Editing a minibinder against a bacterial Zn-ribbon domain-containing OB-fold protein

This site on a bacterial Zn-ribbon domain-containing OB-fold protein poses a mixed chemical problem. It presents a strand edge with backbone groups available for hydrogen bonding, beside a surface rich in aliphatic, aromatic and proline side chains. A binder has to cover the nonpolar atoms while compensating any polar groups it takes away from water.

Target sequence: MITNMNIREILKQKLGCKDEDFDRPMPVPAPWSMPFWDAARKRKLVLKKCTCCGHIDHPPYLYCTSCSEEECEWIEASGKATLYAYAVNVYGVPFAFMEDLPYVLALVDLPEGPRMISNIVGCDPKDLKNGMELKVVFDDVSPEITLPKWKPVSK

Starting minibinder, 69 residues: GEEEEDKILARLEITVKGKTKTVDVTERTLKEYEKEAEKDKEGYFIRDIFPSMKAAIAALIYYAKKLDQ

Predicted structure:
Amino acid sequence: MITNMNIREILKQKLGCKDEDFDRPMPVPAPWSMPFWDAARKRKLVLKKCTCCGHIDHPPYLYCTSCSEEECEWIEASGKATLYAYAVNVYGVPFAFMEDLPYVLALVDLPEGPRMISNIVGCDPKDLKNGMELKVVFDDVSPEITLPKWKPVSK
Amino acid sequence: GEEEEDKILARLEITVKGKTKTVDVTERTLKEYEKEAEKDKEGYFIRDIFPSMKAAIAALIYYAKKLDQ
Repeated sequence: MITNMNIREILKQKLGCKDEDFDRPMPVPAPWSMPFWDAARKRKLVLKKCTCCGHIDHPPYLYCTSCSEEECEWIEASGKATLYAYAVNVYGVPFAFMEDLPYVLALVDLPEGPRMISNIVGCDPKDLKNGMELKVVFDDVSPEITLPKWKPVSK
Repeated sequence: GEEEEDKILARLEITVKGKTKTVDVTERTLKEYEKEAEKDKEGYFIRDIFPSMKAAIAALIYYAKKLDQ
């Protein structure tokens, strides 16, 4: 792997990257989203369900997007999803993510209702098909932060 | 200048319902993608999960809607 000292300058020249684009970005959890993050560290996917109308949001907003009430409960999701849409970078991957190639961004539909932005891992992107079944996996991106990502069901 | 707004920041292949489109993300098109992404109010979770992939995320959201129609 090329050392980080030269790649930052190249990417700033070629792509207009800012210095903060080279830091390994970690999520900054909001206080109202902490149950999601705590569960992810325990390899569980939880979703925020409004207790007033039953609507399930993801991301977990402070107020329900359907009825605007704040009171919620956290439910464990099945850990299943289907692939709605995906993007494969041909060019312009930030340096912090070049070791994660092939890097696949995805919109996945959970049977619980929400659509989630995440990553597909564990496969050649050429094998991806819209509507395929996915299972959640958990990636420890730092000692403090675990990200739910998705892989094709092995069958 | 205006030529800088047409500089390609990223090139993506976006696939929805079996339709694939190659998308060039420039500063000019990124402004449009960000406006559509900001309609997802409290989009802090996108920032929380993918802060350095903002352009690609915005483009995916934008074109998933367009290609699904």

All structures and binding outcomes here are computed predictions, and none is an experimental measurement.

At the start, the binder's first strand pairs with the target edge from Tyr86 to Tyr91. Its third helix lies against target Trp32, Trp37 and the loop around Pro59, while its fourth helix covers target Leu105, Leu107 and Ile117. All edits are to the binder, and each mutant is compared with its parent, the best design so far.

If leucine 9 to aspartate, glutamate 13 to isoleucine and alanine 64 to valine are introduced, predicted binding weakens, so the parent stays. Ile13 keeps the backbone pairing with target Val88, and Val64 fits closer against target Tyr84 and Leu107. However, binder Ile8 and Arg11 lose their packing against target Tyr91, which may outweigh that gain.

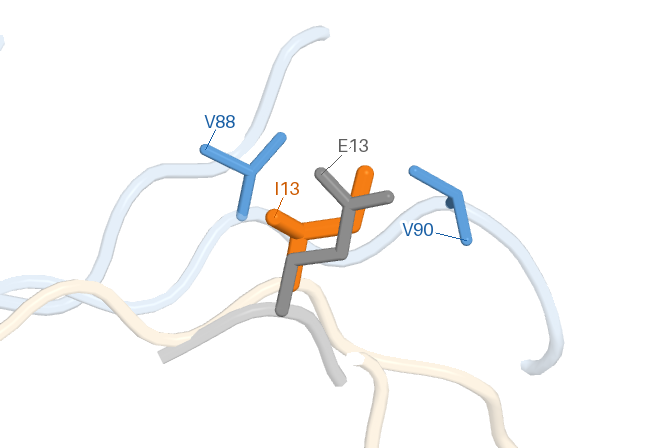
Glutamate 13 to isoleucine beside target Val88 and Val90, with the old side chain gray, the new one orange and target residues blue. Here and below, any dashes link polar atoms that lie close in one sampled model; some don't hold up in repeat predictions, and the text doesn't count them.

Next come leucine 12 to valine, phenylalanine 50 to tyrosine, serine 52 to histidine and isoleucine 57 to phenylalanine: predicted binding improves, and all four carry forward. In the loop before the fourth helix, Tyr50 adds a hydrogen bond to target Asn119, while His52 bonds to target Tyr103 and meets Phe97. Val12 and Phe57 keep their predecessors' partners. Rings that both pack and hydrogen bond plausibly suit this partly polar patch, though no edit is tested alone.

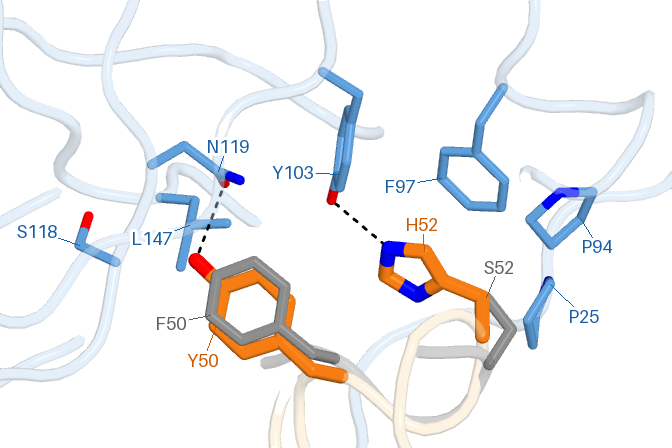
Phenylalanine 50 to tyrosine and serine 52 to histidine, with target Phe97, Tyr103 and Asn119.

Changing alanine 10 to valine and isoleucine 61 to leucine likely favors the modelled complex, and this mutant becomes the parent. Both old side chains only graze the target. Now Val10 in the strand rests on target Gly92, and Leu61 in the fourth helix on target Leu107, suggesting a closer nonpolar fit.

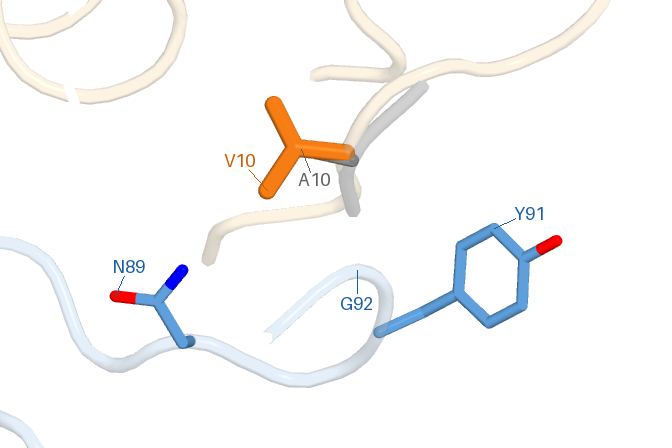
Alanine 10 to valine, near target Asn89, Tyr91 and Gly92.

With leucine 9 to alanine, glutamate 13 to lysine, aspartate 48 to tyrosine and leucine 61 to histidine, the prediction is much weaker binding, and the edits are dropped. Ala9 and Lys13 leave their contacts as they were. The damage may lie in the helices, where Tyr48 loses the backbone hydrogen bond to target Val28 and the more polar His61 leaves target Leu107.

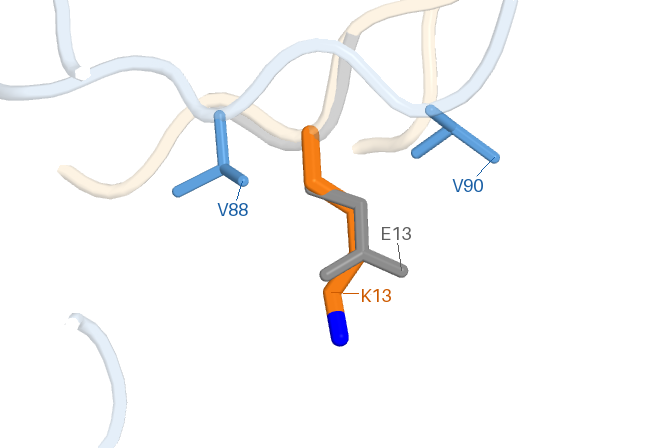
Glutamate 13 to lysine, beside target Val88 and Val90.

For isoleucine 8 to lysine, glutamate 13 to lysine, isoleucine 49 to valine and tyrosine 50 to asparagine, computed binding worsens, and the parent stands. Asn50 touches target Phe97 but gives up Ile117 and the hydrogen bond to Asn119, perhaps for lack of reach. In this combination, Val49 also loses target Pro27 and Trp37, and Lys13 loses target Val90.

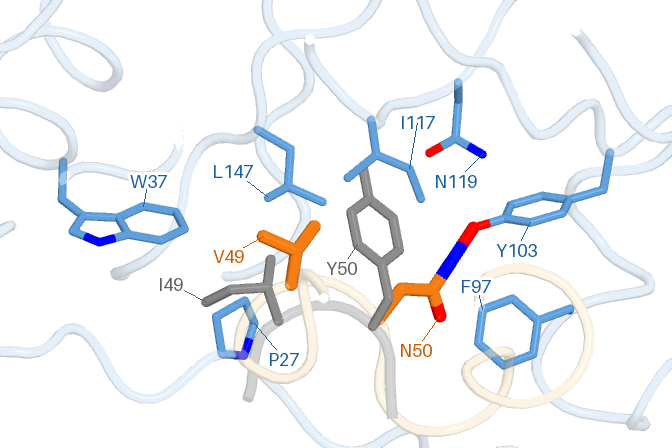
Tyrosine 50 to asparagine and isoleucine 49 to valine, with target Pro27, Trp37, Phe97 and Asn119.

Changing histidine 52 to tyrosine and leucine 60 to isoleucine is expected to disfavor binding, so neither is kept. Tyr52 reaches more nonpolar surface, including target Pro27 and Leu147, but forfeits the hydrogen bond to target Tyr103. Ile60 retains the same neighbors. Either the lost bond or isoleucine's poorer suitability for a helix could be responsible.

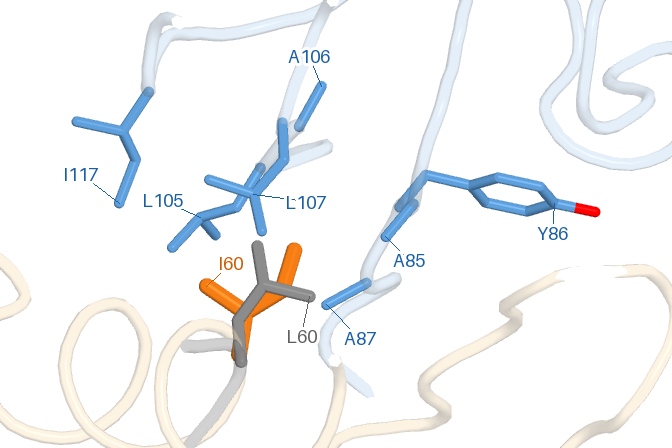
Leucine 60 to isoleucine, over target Ala85, Ala87, Leu105 and Leu107.

If the edits are glutamate 32 to lysine and leucine 61 to isoleucine, predicted binding is about the same, and the parent is retained. Position 32, in the second helix, has no lasting contact with the target either way, and Ile61 still meets target Leu107. A new salt bridge from binder Lys41 to target Asp57 brings no evident net benefit.

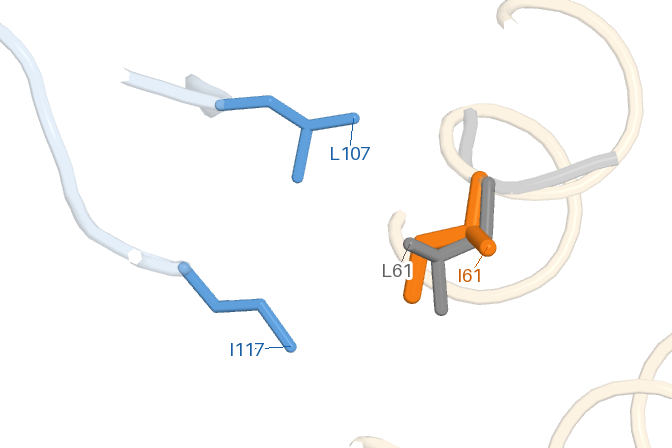
Leucine 61 to isoleucine, near target Leu107 and Ile117.

The next mutant combines glutamate 13 to aspartate, phenylalanine 57 to leucine, leucine 60 to phenylalanine and aspartate 68 to threonine: modelled binding worsens, and it is set aside. Asp13 and Phe60 keep their partners. Leu57 no longer reaches target Ile117, and Thr68 loses the hydrogen bond to target Tyr84, so the fourth helix may be less well anchored.

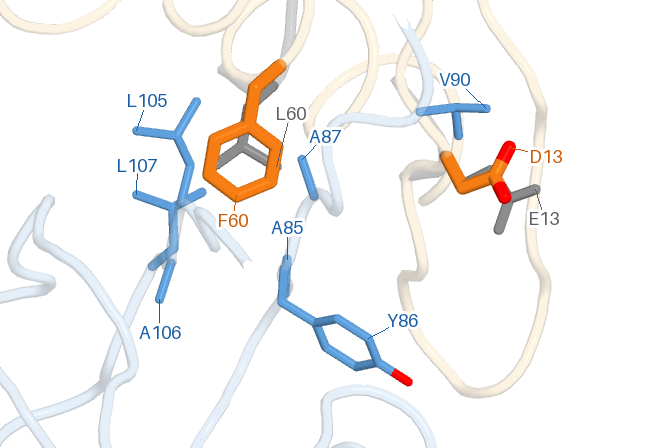
Leucine 60 to phenylalanine and glutamate 13 to aspartate, with target Tyr86, Val90 and Leu105.

Together, threonine 15 to methionine, tyrosine 44 to leucine and phenylalanine 57 to histidine are predicted to disfavor the complex, and are dropped. Met15 preserves the strand pairing. Leu44 loses target Pro59 and, having no hydroxyl, the hydrogen bond to the target's Pro60 backbone. His57 sets a polar ring against target Leu105 and Ile117, probably a poorer match.

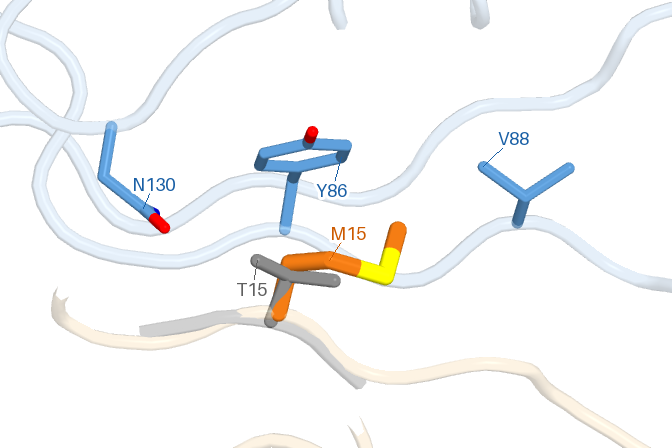
Threonine 15 to methionine, beside target Tyr86, Val88 and Asn130.

Introduce leucine 9 to isoleucine, phenylalanine 45 to leucine and leucine 60 to tyrosine, and predicted binding falls sharply, leaving the parent in place. The mutant cannot be positioned reliably, so its contacts are unknown. In the parent, Phe45 lies among target Trp37, Pro59 and Ile117, and Leu60 sits against the target's strands. Shrinking one or enlarging the other might spoil the fit.

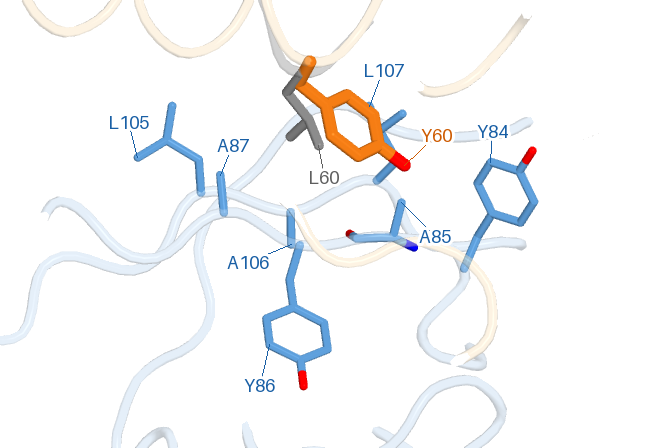
Leucine 60 to tyrosine, laid onto the parent's pose, with target Tyr84, Ala85, Leu105 and Leu107.

For arginine 11 to phenylalanine, phenylalanine 45 to glutamine, aspartate 48 to leucine and alanine 64 to tryptophan, computed binding is far worse, and nothing carries forward. Again no trustworthy arrangement emerges. Gln45 removes a ring from a nonpolar patch, and Trp64 could crowd target Tyr84 and Leu107, but both explanations are inferred from the parent.

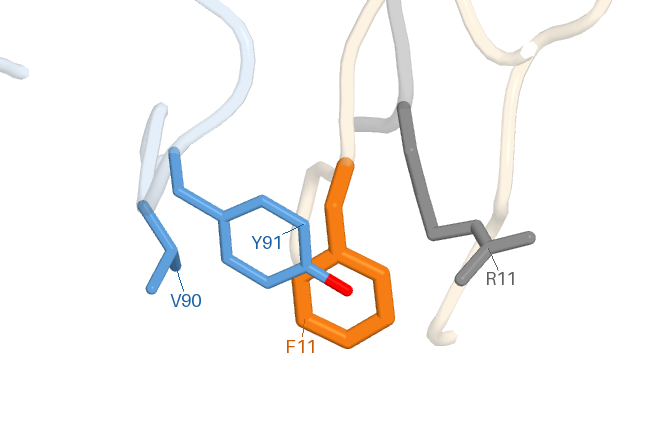
Arginine 11 to phenylalanine, with target Val90 and Tyr91.

Changing valine 12 to isoleucine and isoleucine 49 to glutamine likely weakens the modelled complex, so the parent stays. Ile12 trades target Val88 for Ala87 while keeping Asn89. Gln49 loses contact with target Pro27 and Trp37, whose rings presumably suit a hydrocarbon side chain better than an amide.

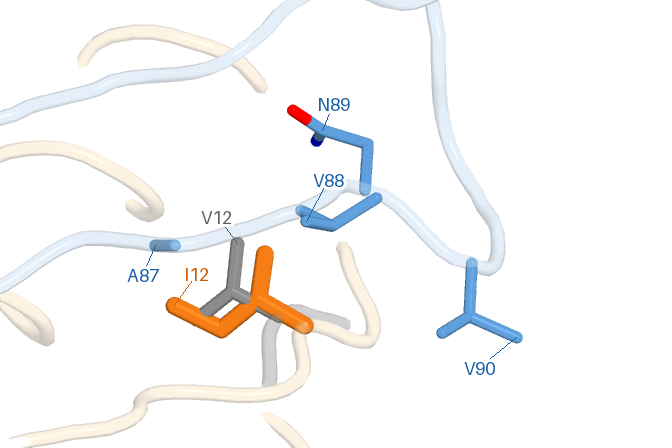
Valine 12 to isoleucine, along target Ala87, Val88 and Asn89.

If the strand takes valine 10 to tyrosine, arginine 11 to leucine, valine 12 to phenylalanine and valine 16 to threonine, a large loss of binding is predicted, and the mutant is discarded. Leu11 keeps its backbone pairing, but Phe12 loses target Val88 and Thr16 loses target Tyr84. Hydrogen bonds to target Val28 and Tyr103 also disappear, suggesting that the bulkier strand shifts the binder.

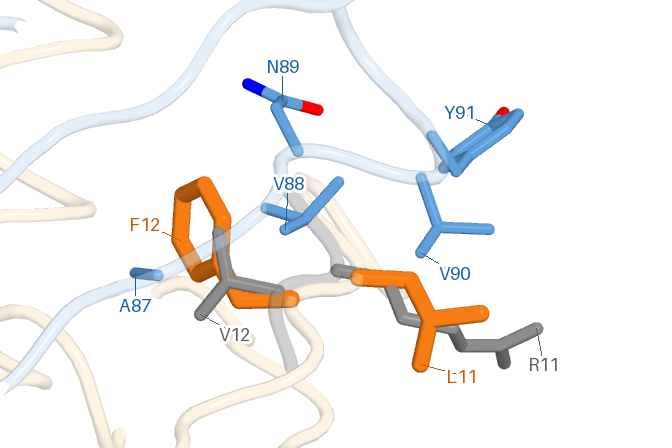
Arginine 11 to leucine and valine 12 to phenylalanine, along target Ala87 to Tyr91.

Next are methionine 53 to leucine and leucine 60 to valine: predicted binding worsens greatly, and neither is kept. The shorter Val60 still touches target Leu105 and Leu107 but loses Ala85, Tyr86, Ala87 and Ala106. Leu53 exchanges target Leu105 for Phe97. Failure to span both target strands at position 60 is a plausible cause.

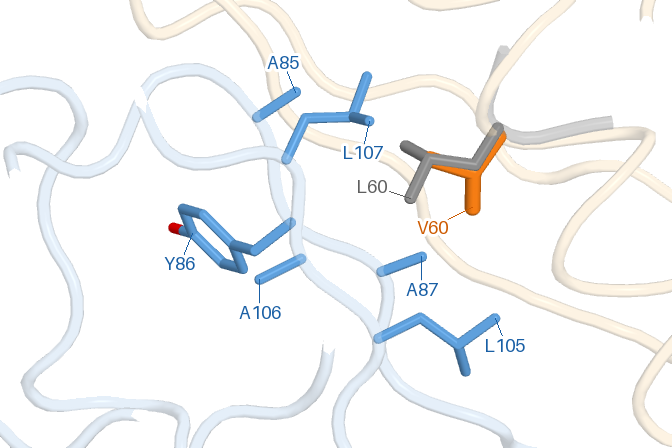
Leucine 60 to valine, over target Ala85 to Ala87 and Leu105 to Leu107.

Changing valine 10 to phenylalanine and glutamate 13 to tryptophan is expected to disfavor binding, so the parent stands. The large rings find no new partners, still resting on target Gly92 and Val90 respectively, while binder Val16 loses target Tyr84. The contacts explain little beyond that.

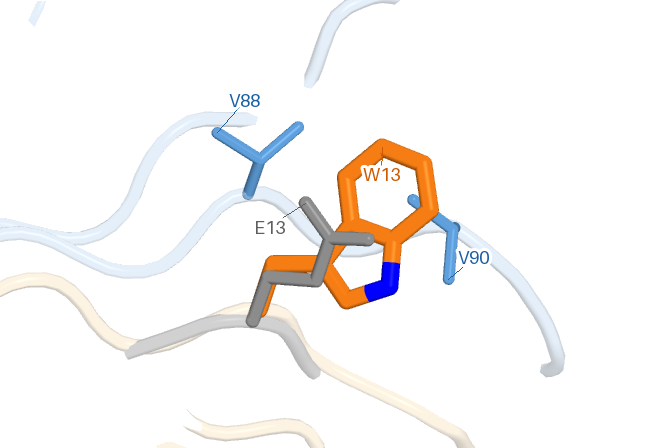
Glutamate 13 to tryptophan, beside target Val88 and Val90.

With arginine 11 to asparagine, lysine 41 to tyrosine, tyrosine 44 to isoleucine and methionine 53 to isoleucine, the prediction is weaker binding, and the edits are dropped. Asn11 maintains the strand pairing, Tyr41 moves from target Tyr61 to Ile117, and Ile53 from target Leu105 to Phe97. Ile44 lets go of the target's Pro59 to Tyr61 loop entirely, which may be the main cost.

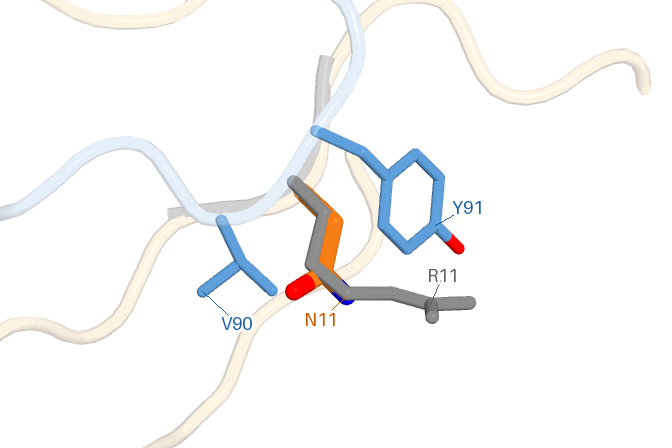
Arginine 11 to asparagine, beside target Val90 and Tyr91.

In the third helix, consider glutamate 42 to tyrosine, phenylalanine 45 to tyrosine and aspartate 48 to asparagine: computed binding improves, giving a new parent. Tyr42 keeps target Ile117, adds Pro59 and hydrogen bonds to the target's Arg115 backbone. Tyr45 retains target Pro59 and Ile117 but not Trp37, and Asn48 preserves the backbone bond to target Val28. The added contacts at 42 may help, though the three edits share the credit.

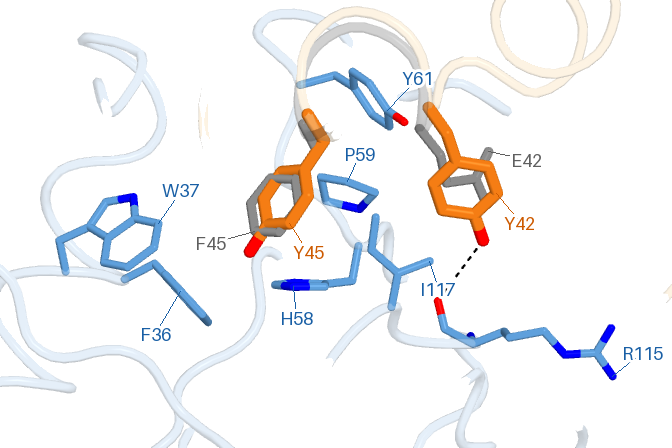
Phenylalanine 45 to tyrosine and glutamate 42 to tyrosine, with target Trp37, Pro59, Arg115 and Ile117.

Changing isoleucine 14 to valine and leucine 61 to glutamate likely disfavors the modelled complex, so neither carries forward. Position 14 only brushes the target either way. Leu61 lies against target Leu107 and Ile117, whereas Glu61 scarcely reaches Leu107, consistent with the cost of placing a charge on nonpolar surface.

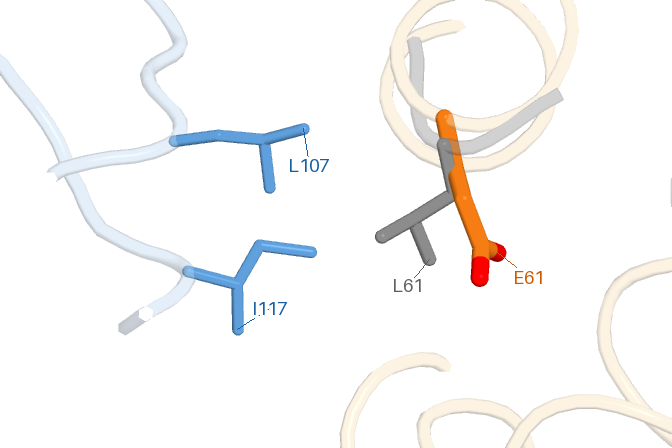
Leucine 61 to glutamate, near target Leu107 and Ile117.

If aspartate 40 to glutamine and isoleucine 49 to valine are introduced, predicted binding improves, and both are kept. Position 40 makes no lasting target contact before or after. Val49 holds target Pro27 and Trp37 and adds Leu147, while binder Tyr44 gains target Trp32 and binder Ile46 gains target Ile117, as though the helix settles closer. The same valine loses its contacts in an earlier mutant, so its effect seems to depend on its neighbors.

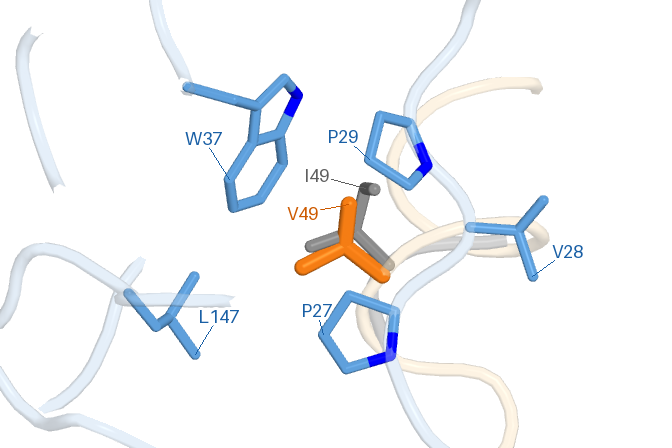
Isoleucine 49 to valine, among target Pro27, Trp37 and Leu147.

This last mutant is the best design overall, with a confidently modelled interface and far better predicted binding than the start. Its accumulated edits give it Val10, Val12, Gln40, Tyr42, Tyr45, Asn48, Val49, Tyr50, His52, Phe57 and Leu61.

Final sequence: GEEEEDKILVRVEITVKGKTKTVDVTERTLKEYEKEAEKQKYGYYIRNVYPHMKAAFAALLYYAKKLDQ

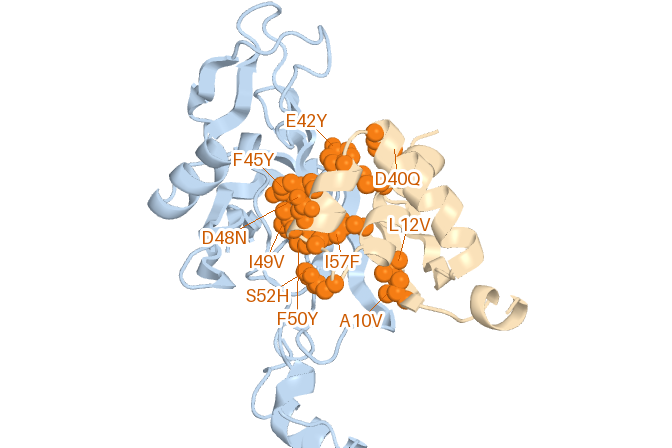
The whole final complex, with the target pale blue, the binder pale orange and side chains that differ from the start as orange spheres.

Against this target, the predictions favor a strand that pairs with the exposed edge through the backbone of binder positions 11, 13 and 15, with compact valines at 10 and 12. That pairing survives many side chain changes, but mutants adding aromatic bulk to the strand fare worse. In the binder's fourth helix, they favor Leu60 spanning two target strands, nonpolar Phe57 and Leu61 beside it, a small residue at 64, and Asp68 bonding to target Tyr84.

In the binder's third helix and following loop, they favor an aromatic ring at 45, a branched hydrocarbon at 49, and rings that both pack and hydrogen bond: Tyr42 and Tyr44 to the target backbone, Tyr50 to target Asn119, and His52 to target Tyr103. They argue against removing those rings, replacing Leu60, or putting polar side chains at 49, 57 or 61. Since every mutant combines edits, each of these preferences remains an inference.